# Varying a minibinder against the DegV protein UU190

The starting design is a 90-residue minibinder that lays its first strand alongside a strand of its target, the DegV domain-containing protein UU190 from Ureaplasma parvum serovar 3.

Target sequence: MLWKNLDELFLKYDRVVILTLSSGLSSYFESLSIIKEDYKDKHLVCIDSRSVSIGILWLVDEINLLLKNNPSDEELISLVKQRSQKIIGGVIVNNLDQLIAGGRVKKTKGIIAKALRLKLIVRWNGQLDFMDKTPNLSTAIDKLLDIIDNQNHWRTNGIKNIAILTDLENESQINSLKTSLQEKIRQTIEIKISYLPGCIYAHVGLNNFAILIEAK

Starting design: MKILLLVLALYPADDDPDDDRKGIVVIRVEFNPETGESTYYRGPVVPDDGDDDSILESSSNLNKPELLEEITREEFLEVLDKSTSFFLRN

Backbone model:
């Protein structure tokens, strides 16, 4: 009885593609893998996006384009995985306590000291990993851009999509950040702004935001 | 071949900012390969009580068009952002 609803979808559809929030932030993909075993004779394609926010939207756009070529299920999974590995980012925050408490960043190798006025640099590559710290915001952005480039080579390959994720509501502060990032990436591309409502990291203004880059 | 694309995301169970109960939201994506355009539909949030039924219940709502709300691409992004923010907070 629990799986009856997927049966109903396969009365209407030949292929069902399910894209989940990254496994680093959710157990949904694992739950779907269990369900997938009961549907081995159907085209049930479960894909871990390994992404968040606007990154999922970029993947949805890519999946739609890939589906035009009618790939096999295995080809679709492989091509989407290749695409999702090019979507890398990070968060610049003043405090890791909330991320650690939520299980989003592992408490590792001793104590992450809560140092006032430091910018903490956390990489996103399917999960959140603490990488570095610095007191200077411009340097923190430079370090984050280097961390992203080490993973997806956006300087060499070019930027397909880039976004700032923030809960800032002050347009002047957002525009200042956008201008600084535009100068640092040195490519002609529109930087999208995505609003993260209810993020407690907003209490510290411009110092609490994420950058997400999809390389070509 | 008829293809259905679904996006599953963790989501706040209700709008109360002090309520940490979680739910699952399903977004249905319909792509028109002739025009290159997509339409997006949001299902209701199904509370996640730790039972595998929550994923199946969310999927079943896609067969009930009265439960689906057509949303814009911008509204779809807002759903993804609220989901992401909820994860980062909790």
């Amino acid at each position: 009885m629990l799986w009856k609803n997927l049966d109903e979808l396969f009365l209407k559809y030949d292929r069902v593609v399910i894209l989940t929030l990254s496994s680093g932030l959710s157990s949904y993909f694992e739950s779907l893998s269990i369900i997938k075993e009961d549907y081995k004779d159907k085209h049930l394609v479960c894909i871990d996006s390994r992404s968040v926010s606007i990154g999922i939207l970029w993947l949805v756009d890519e999946i739609n384009l890939l589906l035009k070529n009618n790939p096999s299920d295995e080809e679709l999974i492989s091509l989407v995985k290749q695409r999702s590995q090019k979507i890398i980012g990070g968060v610049i925050v003043n405090n890791l306590d909330q991320l650690i408490a939520g299980g989003r960043v592992k408490k590792t190798k001793g104590i992450i000291a809560k140092a006032l006025r430091l910018k903490l640099i956390v990489r996103w590559n399917g999960q959140l990993d603490f990488m570095d710290k610095t007191p200077n915001l411009s340097t923190a952005i430079d370090k984050l851009l280097d961390i992203i480039d080490n993973q997806n080579h956006w300087r060499t390959n070019g930027i397909k999509n880039i976004a700032i994720l923030t809960d800032l509501e002050n347009e002047s502060q957002i525009n200042s950040l956008k201008t600084s990032l535009q100068e640092k990436i040195r490519q002609t591309i529109e930087i999208k702004i995505s609003y993260l409502p209810g993020c407690i990291y907003a209490h510290v203004g411009l110092n609490n935001f994420a950058i997400l880059i999809e390389a070509k | 071949m008829k293809i259905l694309l679904l996006v599953l995301a963790l989501y706040p169970a209700d709008d109360d900012p002090d309520d940490d109960r979680k739910g699952i939201v399903v977004i249905r994506v319909e792509f028109n390969p002739e025009t290159g355009e997509s339409t997006y539909y949001r299902g209701p949030v199904v509370p996640d009580d730790g039972d595998d039924d929550s994923i199946l219940e969310s999927s079943s709502n896609l067969n009930k068009p009265e439960l689906l709300e057509e949303i814009t691409r911008e509204e779809f992004l807002e759903v993804l952002d609220k989901s992401t923010s909820f994860f980062l907070r909790n």

Backbone hydrogen bonds join binder residues 2 to 8 to target residues D14 to L21. The binder's first helix rests against target L2, L6, L9 and I35, while its second covers target V52 to V60 and reaches L196 and L25. All structures and binding effects described here are computed predictions, and none has been measured.

## N63D/F87Y

Binder N63 touches target L9, and binder F87 lies against target L21, L25 and S26. What happens when the first becomes acidic and the second gains a hydroxyl?

Result: The mutant is predicted to bind more weakly, so the starting design stays. D63 sits near target E8, and Y87 keeps only L25 of its three packing partners. Repulsion between the two acids is a plausible cause, though neither mutation is tested alone.

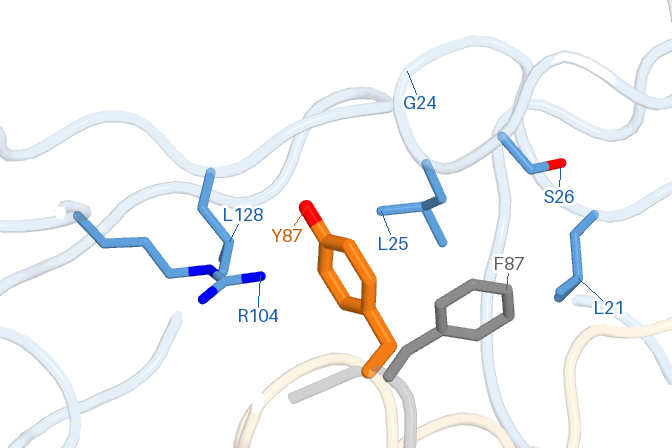
F87Y near target L21, L25, S26 and R104, with the old side chain gray, the new one orange and target residues blue. Each close-up shows one of several predicted models, with close polar atoms joined by dashes; only those that persist from model to model count as bonds in the text.

## I3T/L10P/D52P/D81N

Binder I3 touches target R15 and L67, L10 meets target Y28, D52 grazes target S31, and D81 hydrogen-bonds to target S53 and S194. How do a threonine, two prolines and an asparagine compare?

Result: Predicted affinity is higher, and this becomes the best design so far. T3 adds a hydrogen bond to target R15, and N81 adds one to the backbone of target Y195. P10 reaches target L21, and P52 settles against target S31. Extra hydrogen bonds and a stiffer backbone may both contribute.

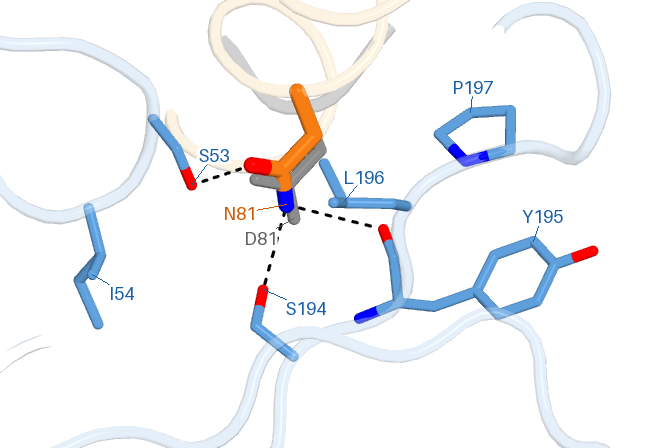
D81N beside target S53, S194, Y195 and L196.

## T3Y/N90Q

Binder T3 hydrogen-bonds to target R15, while the terminal N90 has no lasting partner. Do larger side chains matter here?

Result: Predicted binding is about the same, and neither mutation is kept. Y3 hydrogen-bonds to target N64 instead, binder S38 loses its own bond to that residue, and Q90 only brushes target R104. The exchanges may cancel out.

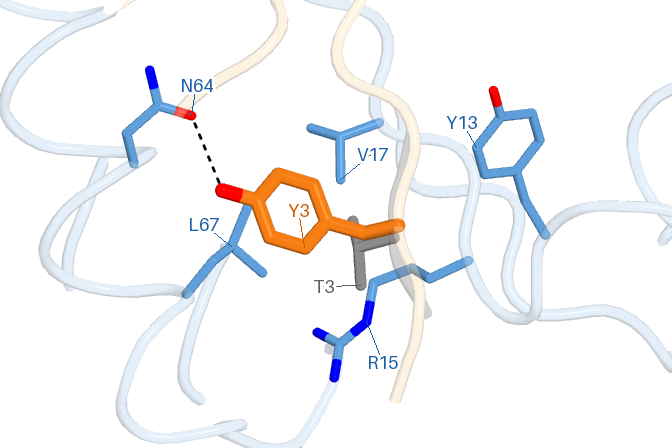
T3Y with target R15, N64 and L67.

## L6I/N81F

Binder L6 touches target V16 and I18, and binder N81 hydrogen-bonds to target S53, S194 and Y195. What do isoleucine and phenylalanine do in their places?

Result: No real change in affinity is expected, so the pair is set aside. I6 preserves the strand pairing. F81 gives up the hydrogen bonds but lies against target S53, L165, S194 and L196, suggesting that packing can stand in for polar contacts here.

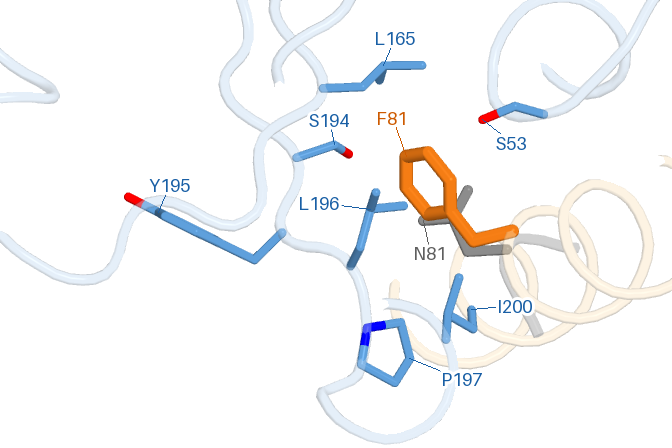
N81F among target S53, L165, S194 and L196.

## L4D/G23L

Binder L4 nestles against target L9 and Y13, and the backbone of binder G23 hydrogen-bonds to target Y28. What if they become aspartate and leucine?

Result: Predicted affinity holds level, and the best design so far stands. D4 loses target L9, and L23 makes no consistent contact. The backbone bonds from D4 to target R15 and V17 survive, which may explain the tolerance.

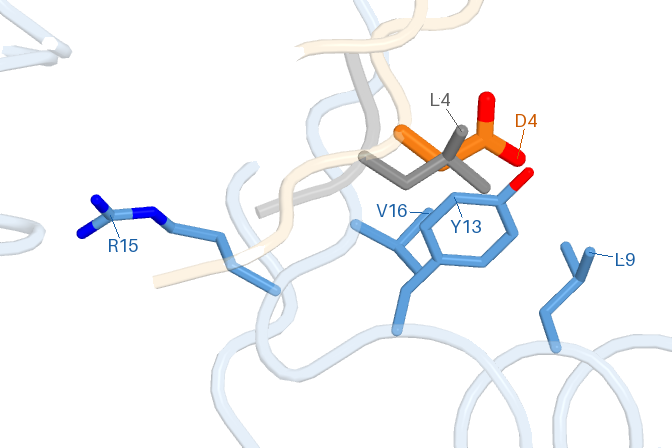
L4D next to target L9, Y13, R15 and V16.

## K2R/L5I

Binder K2 rests on target Y13 and makes backbone bonds to target D14 and R15, while binder L5 touches target V17 and I63. How do two conservative swaps fare?

Result: The mutant is predicted to bind about as tightly and is not carried forward. R2 forms a salt bridge with target D14, while I5 loses target V17. These effects may offset each other, or both may be small.

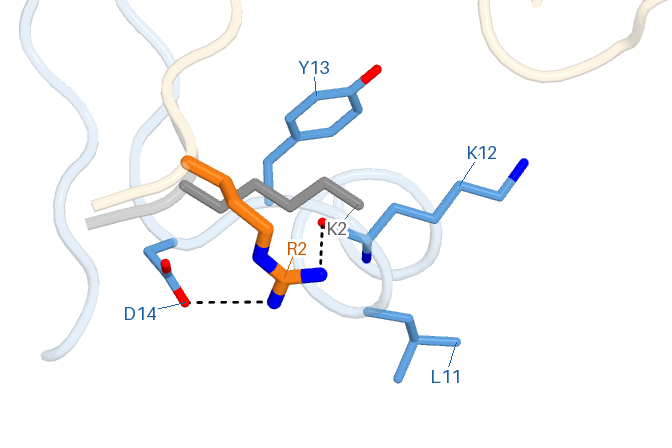
K2R near target K12, Y13 and D14.

## S38A/F87A

Binder S38, in the third strand, hydrogen-bonds to target N64, and binder F87 covers target L21, L25 and S26. What comes of trimming both to alanine?

Result: The pair is expected to help, and both mutations are kept. A38 scarcely reaches target N64, while A87 touches target L25 and makes a backbone hydrogen bond to target R104. The contacts do not readily explain the gain, though the smaller residue may let the helix end settle more easily.

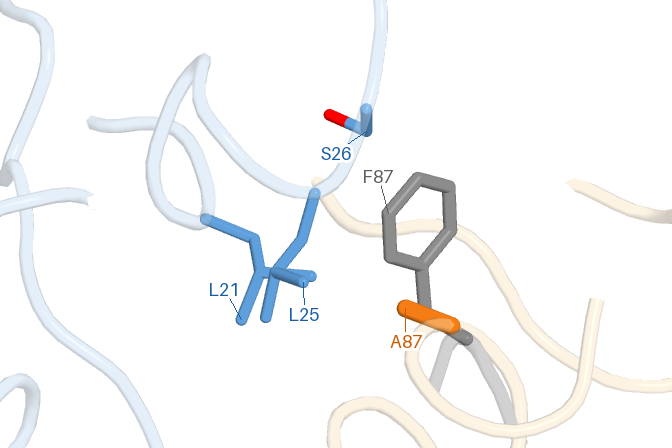
F87A beside target L21, L25 and S26.

## K2D/T3D/E30F/F31H

Binder K2 and E30 contact target Y13, T3 hydrogen-bonds to target R15, and F31 leans on target N64 and K68. What does redistributing charges and rings do?

Result: The prediction is essentially unchanged, and none of the four is retained. D3 forms a salt bridge with target R15, but D2 sits near the like charge of target D14. F30 loses the hydrogen bond to target Y13, and H31 keeps both neighbours. Attraction and repulsion may roughly balance.

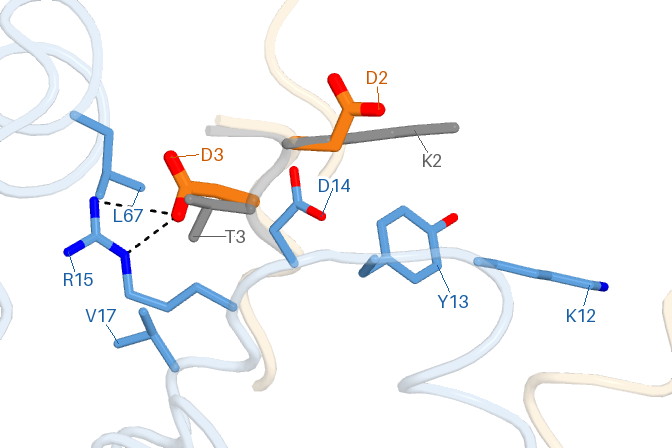
K2D/T3D with target Y13, D14, R15 and L67.

## K2Y/R28W

Binder K2 lies against target Y13, and binder R28 hydrogen-bonds to it. How does that tyrosine take two aromatic neighbours?

Result: Neither a gain nor a loss is predicted, so the design stays as it is. Both rings contact target Y13, while the hydrogen bonds to it from binder positions 28 and 30 disappear. Ring packing seems a comparable substitute.

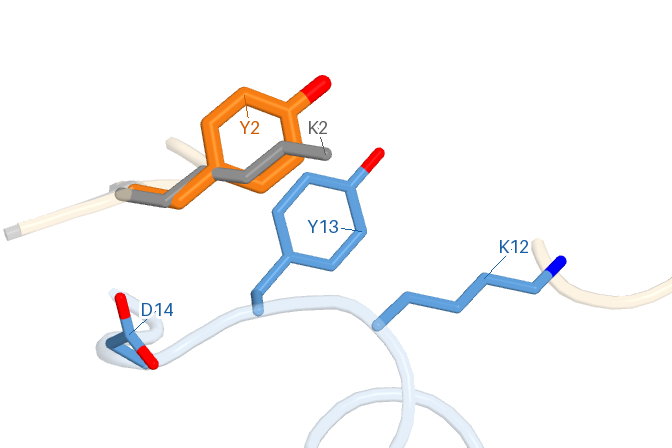
K2Y alongside target K12, Y13 and D14.

## L5I/L8Y/L56S/T84N

Binder L5 touches target V17, V60 and I63; L8 touches target I18 and Y28; and L56 touches target K4, L6 and I35. Binder T84 hydrogen-bonds to the backbone of target S53. What follows when all four change?

Result: Predicted affinity is lower, and the mutant is dropped. I5 keeps only target I63, Y8 loses target Y28, S56 trades its partners for target L2, W3 and N5, and N84 loses the bond to target S53. Poorer hydrophobic packing is a likely cause, but no single mutation can be blamed.

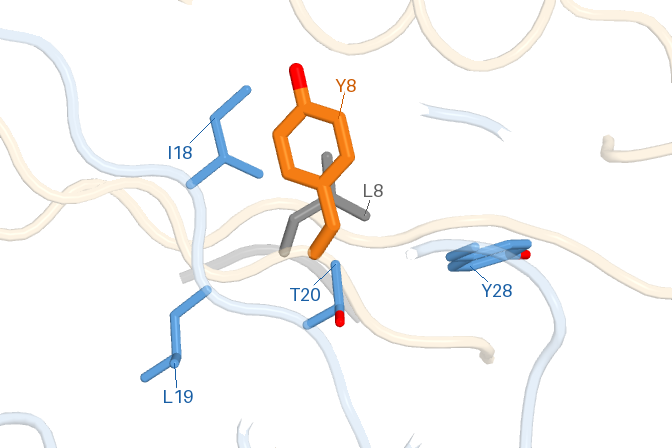
L8Y near target I18, T20 and Y28.

## N63S/S85A

Binder N63 now hydrogen-bonds to target E8, and binder S85 to the backbone of target P197. Does shortening them make a difference?

Result: Modelled binding stays much the same, and the pair is not adopted. S63 still bonds to target E8, and A85 rests against target P197 without the hydrogen bond, which suggests that this bond contributes little.

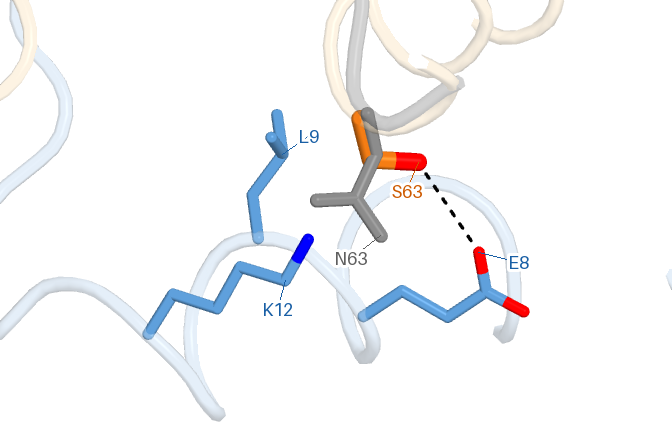
N63S with target E8, L9 and K12.

## V29T/L88I

Binder V29 touches target V60, and binder L88 touches target L25 and C199. What is the effect of replacements of similar size?

Result: Expected affinity hardly moves, leaving the best design so far in place. T29 only skims target V60 and N64, and I88 keeps target L25 while making a backbone bond to target R104. The lost packing may be minor or compensated.

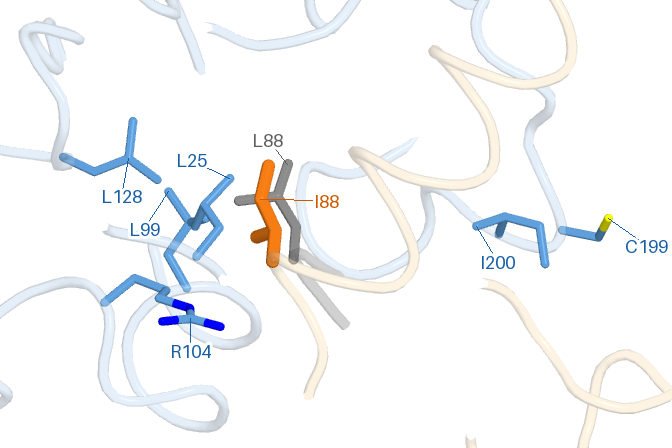
L88I among target L25, R104 and C199.

## K2E/A9V

Binder K2 sits by target Y13 and D14, and binder A9, at the other end of the paired stretch, lightly contacts target L21 and Y28. How do a reversed charge and a branched side chain fare?

Result: The mutations are expected to hurt and are discarded. E2 keeps the old contacts and V9 presses on target L21, but the binder shifts and its L8 loses the backbone bond to target L21. Since an earlier mutant tolerates an acid at position 2, crowding by valine is the likelier explanation.

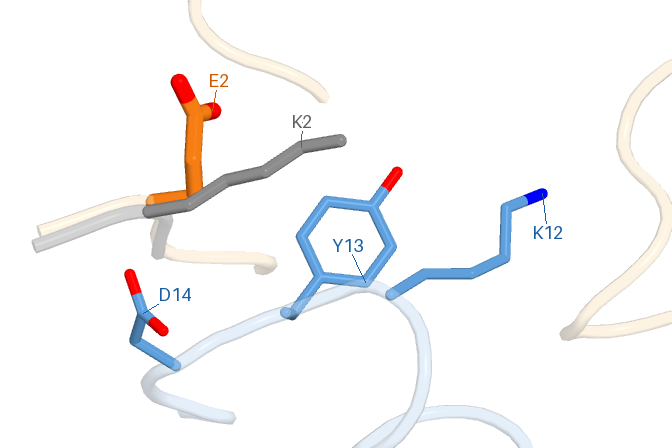
K2E next to target K12, Y13 and D14.

## E30W/D48M

Binder E30 and D48 hydrogen-bond to target Y13 and Y28, respectively. What happens when both acids become hydrophobic?

Result: This is a predicted loss, so both acids stay. W30 finds no stable partner, M48 touches target Y28 without a hydrogen bond, and binder L8 and I55 also lose that tyrosine. Other mutants shed the E30 bond without a predicted penalty, pointing to disruption around target Y28 as the probable cause.

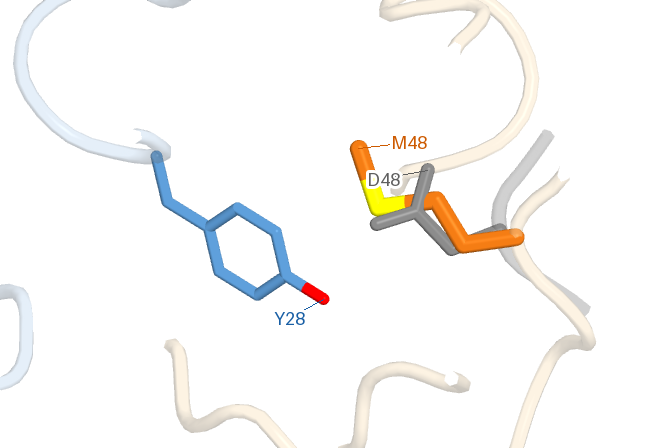
D48M beside target Y28.

## S59L/N63S

In the binder's first helix, S59 only just reaches target L6 and L9, while N63 contacts target E8 and L9. What do leucine and serine bring?

Result: The mutant is predicted to bind slightly more tightly and becomes the best design so far. L59 fits against target L6 and I18, and S63 maintains the hydrogen bond to target E8. As N63S/S85A makes little predicted difference, the gain plausibly comes from leucine filling a hydrophobic gap, though it is not tested alone.

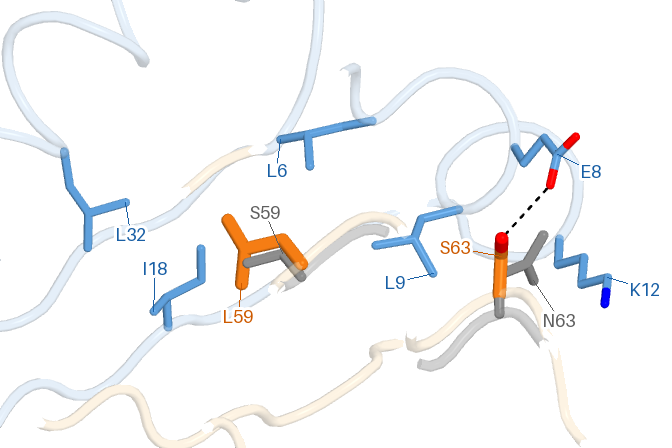
S59L/N63S with target L6, E8, L9 and I18.

## L8I/S85A

Binder L8 now touches target I18, T20, Y28 and L32, while binder S85 grazes target L196, P197 and C199. How do isoleucine and alanine compare?

Result: Predicted affinity is similar, and neither mutation is kept. I8 retains its backbone bonds but loses target I18 and L32, while A85 makes firmer contact with target P197 and C199. Packing gained in one place may make up for packing lost in the other.

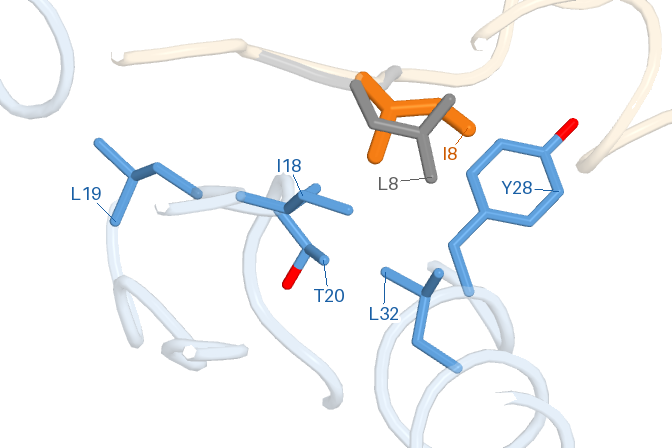
L8I near target I18, T20, Y28 and L32.

## The final design

The best design overall carries I3T/L10P/S38A/D52P/S59L/N63S/D81N/F87A. It is predicted to bind far more tightly than the starting design, with a confidently modelled interface.

Final sequence: MKTLLLVLAPYPADDDPDDDRKGIVVIRVEFNPETGEATYYRGPVVPDDGDPDSILESLSNLSKPELLEEITREEFLEVLNKSTSFALRN

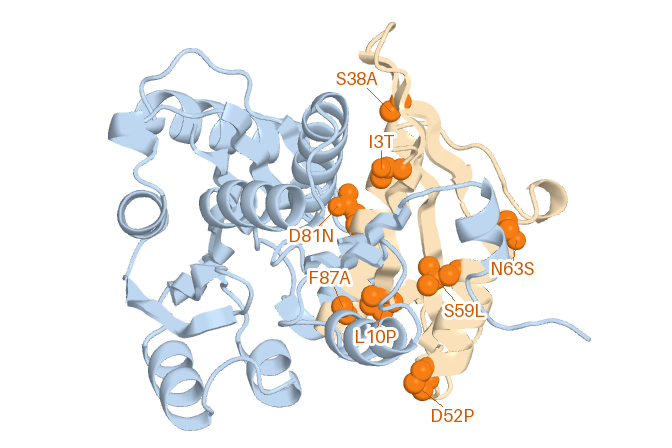
The final complex, with the target pale blue, the binder pale orange and the side chains that differ from the start shown as orange spheres.

## What does this target want from a binder?

The predictions favor a strand paired with target D14 to L21 through the backbone of binder positions 2, 4, 6 and 8. Side chains at positions 2 to 4 can vary widely. Further along, the favored design has leucines at 5, 6 and 8, a small residue at 9 and proline at 10, with binder D48 hydrogen-bonding to target Y28.

In the first helix, the predictions favor leucines at 56 and 59 against target L6, I18 and I35, and a neutral polar residue at 63 beside target E8. In the second, binder F76, L77 and L80 cover the hydrophobic patch around target L57, and binder R73 pairs with target D61, although these four are never varied. Position 81 accepts asparagine or phenylalanine, threonine at 84 bonds to target S53, and alanine suffices at 87.

The features to avoid are inferred from mutants with several changes: an acid facing target E8, added bulk at binder position 9, loss of the hydrogen bond from binder position 48, and weakening the contacts of binder positions 5, 8, 56 and 84 together.